# A minibinder against an HxlR-type helix-turn-helix protein

The target was an HTH hxlR-type domain-containing protein from the Terrabacteria group: MNGNLKEEKKVFAANGIKNTGFYYTKSLIQGKYKLPILYCLQLDGPTRCNELLRKMETATFRSLTKALKELEADGLIIRKDYGEIPPPRVEYSLSERSRSLEPVLDAFCLWGQEHREDAVPMD

The starting design was a 79-residue minibinder: MSEEAWEEALEAGKRIADIWAEYISKNGVEWTRDDAYDAAVNYYYDRFEGKDVSVKEVLDLGRETSEYLVRQLEERARR

Binder helix 1 lay against the target's proline-rich loop, I85 to P88. Helix 2 ran past target R48, N50 and V90 toward F61, and the following loop and helix 3 wrapped around F61 to reach target L53 and A59.

All structures and binding effects described here were computed, not measured. Each step made swaps in the best design so far, called the reference.

## Helix 2 and the surface around target N50

The first step introduced V41L and K51V, and predicted binding declined. Binder L41 kept the valine's contact with target N50 and also reached L53, while position 51 stayed peripheral. Binder Y45 lost target C49, so the larger leucine may have disturbed its neighbour.

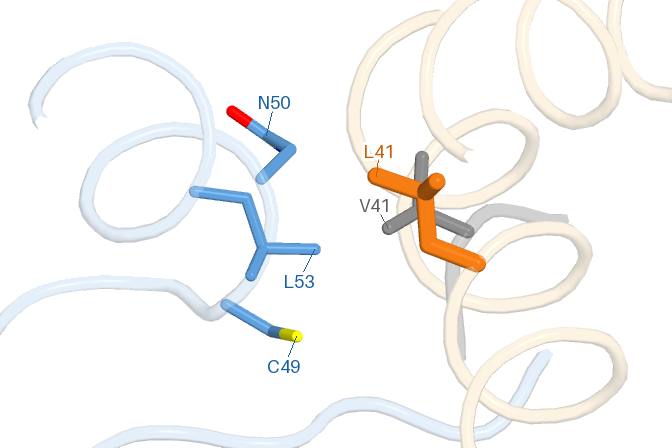
V41L beside target C49, N50 and L53, with the old side chain gray, the new one orange and target residues blue. In every panel, a dashed line is a polar contact in that particular model; the text follows the consensus of the predictions, so the two can differ.

Once D38N and N42A were in the sequence, predicted affinity was higher, and this became the reference. Binder N38 kept the aspartate's hydrogen bond to the target backbone at V90 but lost those to C49 and N50. Binder A42 still touched V90, and binder D34 gained a salt bridge to target R48 and a hydrogen bond to N50. That rearrangement may have helped, but neither swap was tested alone.

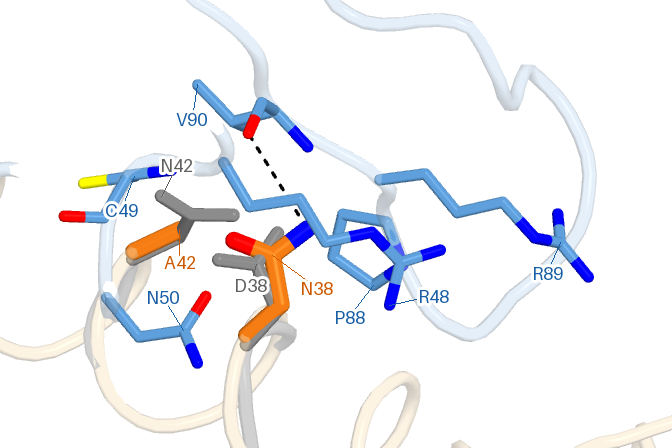
D38N and N42A with target R48, C49, N50 and V90.

## Helix 3 and the binder's loops

Versus the reference, K56R with V58D was predicted to bind far worse. Binder V58 had rested on target F61; neither new residue held a steady contact, and the binder shifted on the target. Replacing a hydrophobic partner of that ring with a carboxylate was the likelier problem.

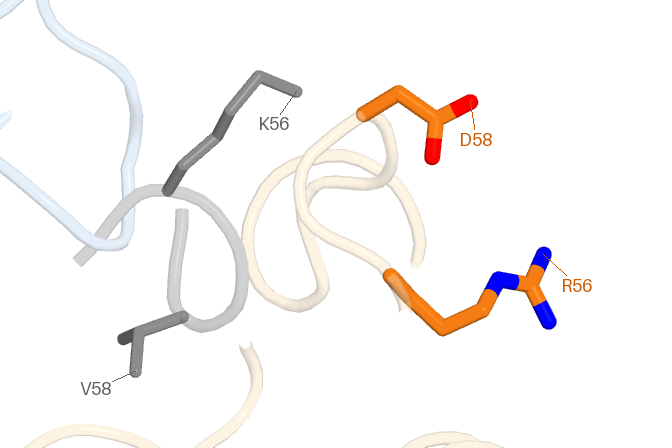
V58D and K56R, with the old binder laid onto the new pose.

As for the E49P and S54P variant, it bound worse in the model. Proline at binder 49 gave up the salt bridge to target K69, and proline at 54 only grazed the surface. New backbone hydrogen bonds formed, but binder G50 lost its bond to target R62 and binder V53 its packing against F61, suggesting that the prolines reshaped the loop.

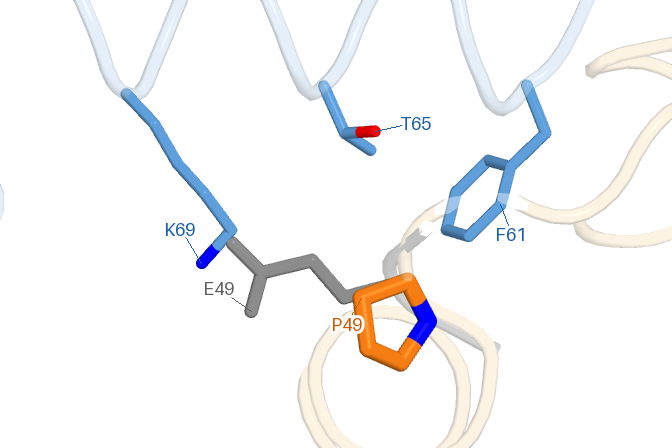
E49P with target F61, T65 and K69.

The next step made E30T and S54Y, and the outcome was a decline in predicted binding. Both positions had been marginal; now binder T30 made a backbone hydrogen bond to target R89, and binder Y54 leaned on target T60. These added contacts did not explain the decline.

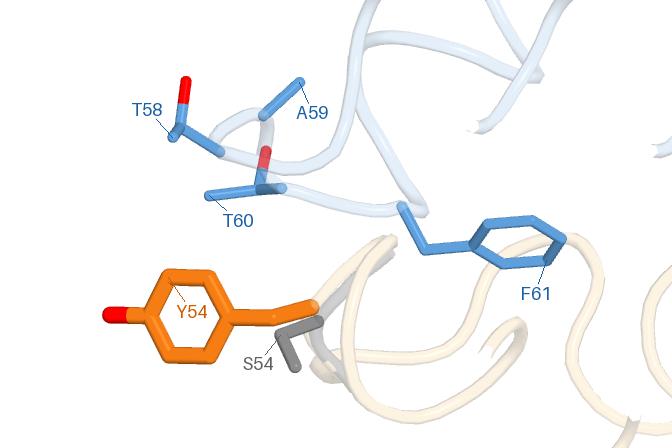
S54Y with target T58, A59, T60 and F61.

## Around target R48 and F61

Checked in silico, N38K with V55I looked like a large downgrade. Binder N38 had fitted against target R48, N50 and V90, and binder V55 among target L53, A59, F61 and L64. The variant could not be placed reliably. A lysine near R48 and extra bulk at 55 were both plausible causes.

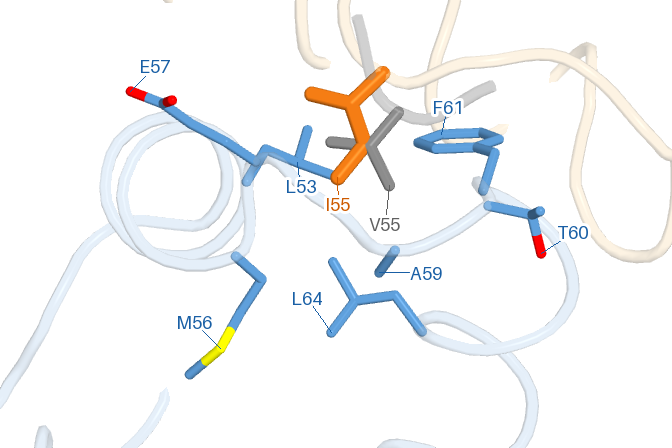
V55I with target L53, A59, F61 and L64.

Introducing I24E and D34K gave a steep decline in predicted binding, with no trustworthy binding mode. Binder I24 had covered target P86 and P87, and binder D34 had paired with target R48. One swap put charge against proline rings and the other reversed a complementary charge, so either could have hurt.

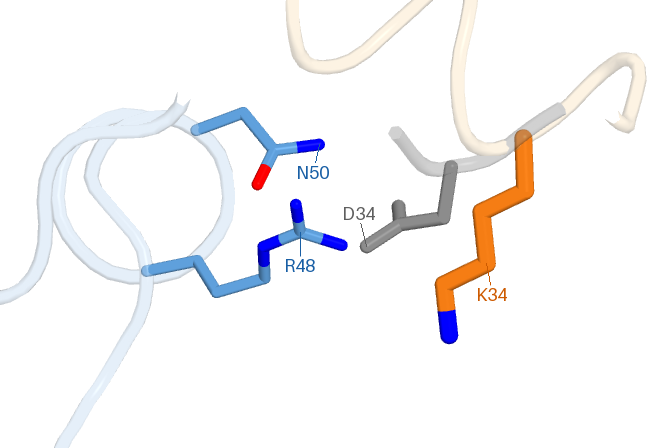
D34K with target R48 and N50.

With D35G and F48Q in the sequence, expected affinity was far lower, and the binder's position was again uncertain. Binder D35 had formed a salt bridge with target R48, and binder F48 had packed against F61. Glycine offers no charge and tends to loosen helices, while glutamine is a poor substitute for a hydrophobic ring.

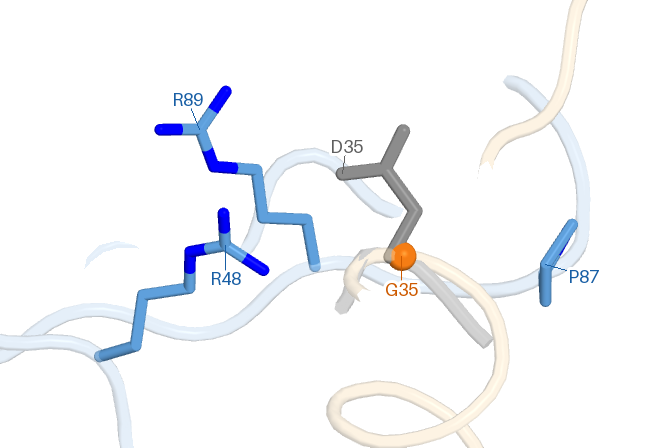
D35G with target R48, P87 and R89.

## Helix 2 and its flanks

Against the reference, V29R with E30A was predicted to bind worse. Binder V29 had packed against target I85, which the arginine merely brushed, and position 30 lost its faint contact with target R89. The missing hydrophobic contact may account for this.

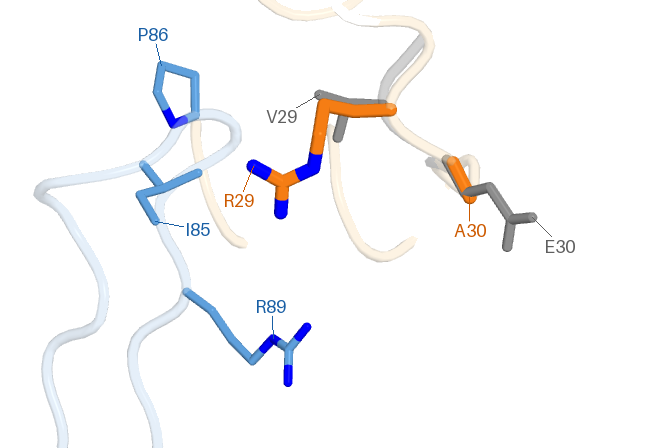
V29R and E30A with target I85, P86 and R89.

The Y37H and E49L variant bound better in the model and became the reference. Binder H37 kept the tyrosine's packing against target N50 and added a hydrogen bond, while binder N38 gained one to the N50 backbone. Binder L49 traded the salt bridge with target K69 for packing against T65 and K69. Either polar pairing or nonpolar cover could have supplied the gain.

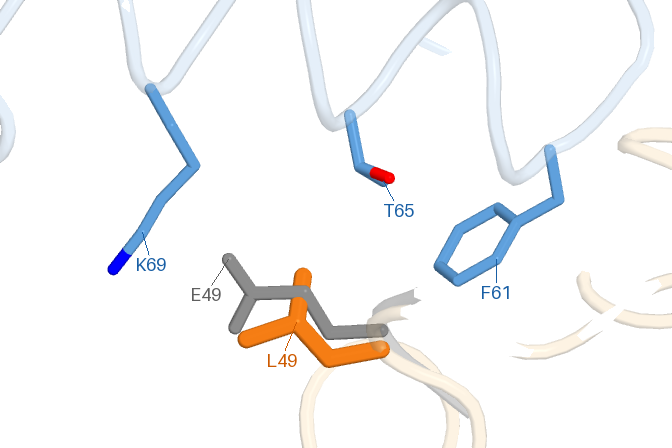
E49L with target F61, T65 and K69.

The binder next received I24E and Y45F, and predicted binding fell. Binder I24 had packed against target P87, whereas glutamate only skimmed the prolines. Binder F45 kept the tyrosine's packing and added target L68, but lacked the hydroxyl that had bonded to target Y92. Either loss could have mattered.

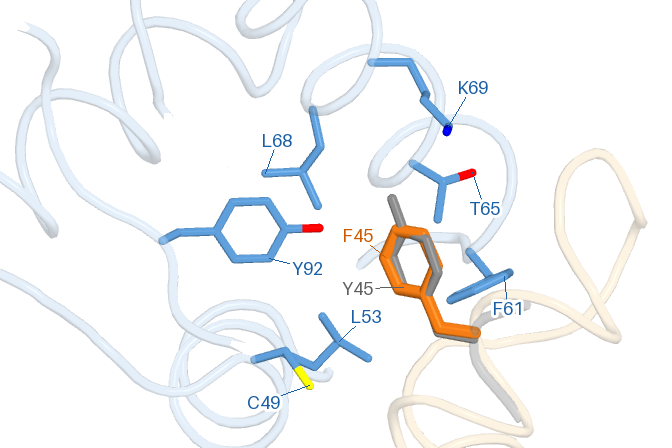
Y45F with target L53, F61, T65, L68 and Y92.

In silico, I24M with F48L looked like an upgrade, and both swaps were carried forward. Binder M24 sat on target P87 and binder L48 on target F61, as their predecessors had. Both positions stayed hydrophobic, and the unchanged contacts left the gain unexplained.

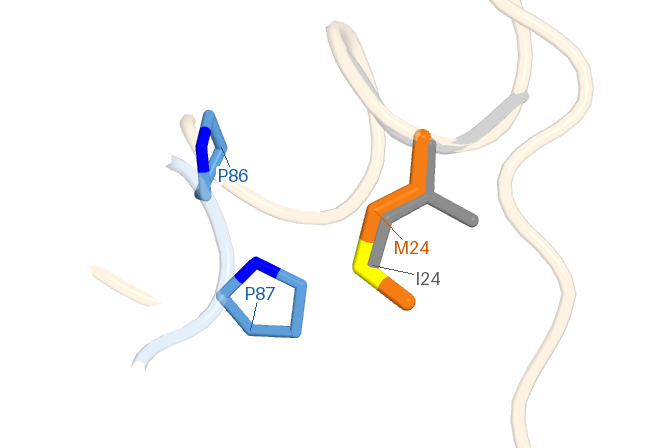
I24M with target P86 and P87.

## Across the interface, from target R89 to R62

Introducing N38D and V55I brought a large drop in predicted binding. Binder D38 gained a salt bridge to target R48 but lost the hydrogen bond to the V90 backbone. Binder I55 kept most of the valine's packing but lost the backbone hydrogen bond with target A59. V55I had now appeared in two much poorer variants, which cast suspicion on it, although both also changed position 38.

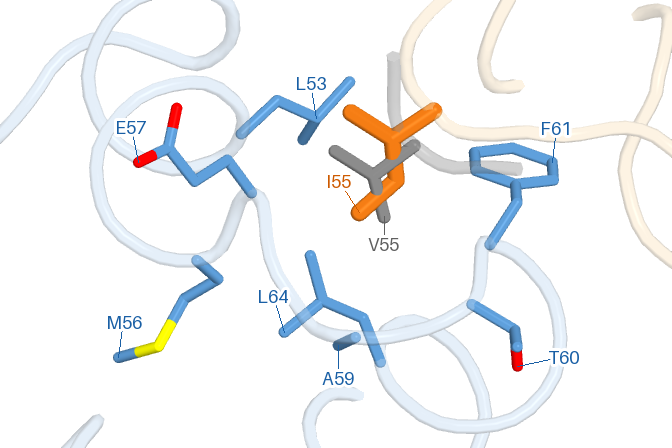
V55I with target L53, A59, T60, F61 and L64.

Once E30N and L49I were in place, predicted affinity was about the same, and the reference stood. Binder 30 still bonded to target R89 through its backbone, and binder I49 covered target T65 and K69 as leucine had, consistent with the lack of change.

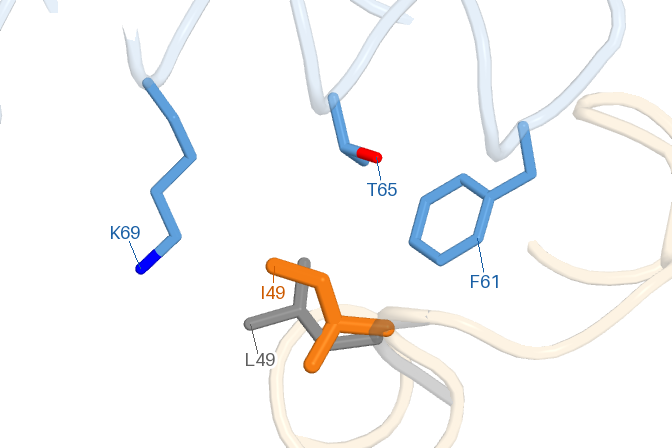
L49I with target F61, T65 and K69.

Relative to the reference, Y23F with G50Y was modelled as binding far worse. Binder F23 retained the packing against target I85 and P86. Binder Y50, however, lost glycine's backbone hydrogen bond to target R62, and binder D34 and N38 lost their bonds to target N50. The loop may have needed a conformation that glycine adopts more easily.

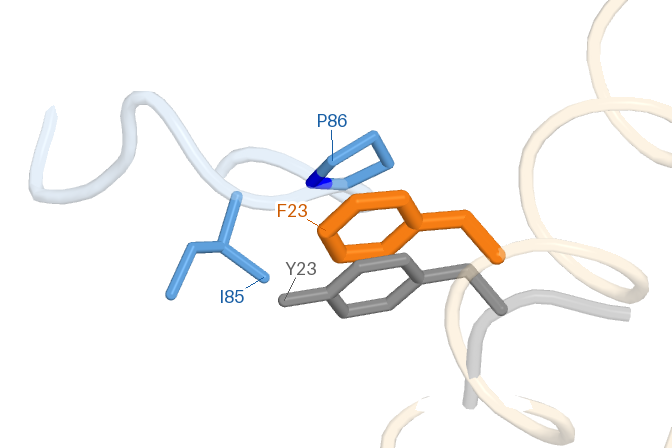
Y23F with target I85 and P86.

As for N38S with V53T, predicted binding was much the same, and neither swap was kept. Binder T53 preserved valine's packing and backbone bond with target F61. Binder S38 still touched target N50 but lacked asparagine's hydrogen bonds to the target backbone. Those were apparently dispensable, or were offset by gains such as a salt bridge from binder D46 to target R79.

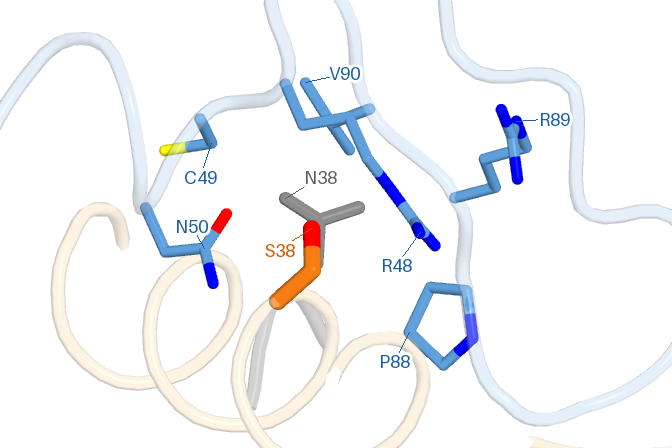
N38S with target R48, C49, N50 and V90.

The swaps E30K and A42V were made, with essentially no change in predicted binding, so the reference stayed. Binder K30 kept the backbone bond to target R89 despite the reversed charge. Binder V42 added target C49 and P88 to alanine's contact with V90, perhaps balanced by binder L48 losing F61.

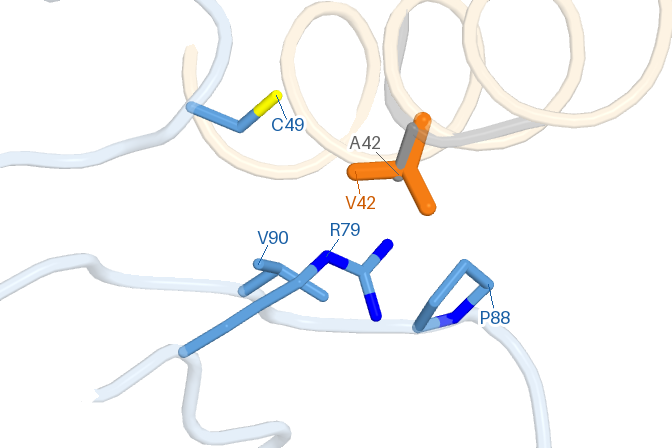
A42V with target C49, R79, P88 and V90.

## The whole interface

The best design carried I24M, Y37H, D38N, N42A, F48L and E49L, and was predicted to bind far better than the start: MSEEAWEEALEAGKRIADIWAEYMSKNGVEWTRDDAHNAAVAYYYDRLLGKDVSVKEVLDLGRETSEYLVRQLEERARR

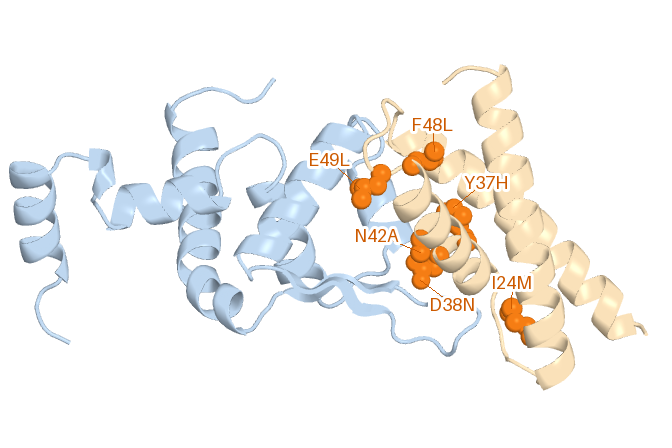
The final complex, with the target pale blue, the binder pale orange and side chains that differ from the start as orange spheres.

The predictions favored a polar centre between two hydrophobic patches. Against the target's proline-rich loop, that meant aromatic or nonpolar binder residues: W20, Y23, M24 and A39. Around target R48, N50 and V90, it meant acids at binder 34 and 35, histidine at 37, a compact neutral residue such as asparagine or serine at 38, and alanine or valine at 42.

Around target F61, the favored binder had Y45, L48, V55 and V58, with L59 on the adjoining surface and leucine or isoleucine at 49. Backbone hydrogen bonds from binder G50, V53 and V55 fastened this edge.

Because swaps came in pairs, the warnings remain inferences. The predictions argued against acids at binder 24 or 58, lysine near target R48, stripping away the acid at 35 or the hydrophobic side chain at 48, prolines in the loop after helix 2, and added bulk at binder 50 or 55.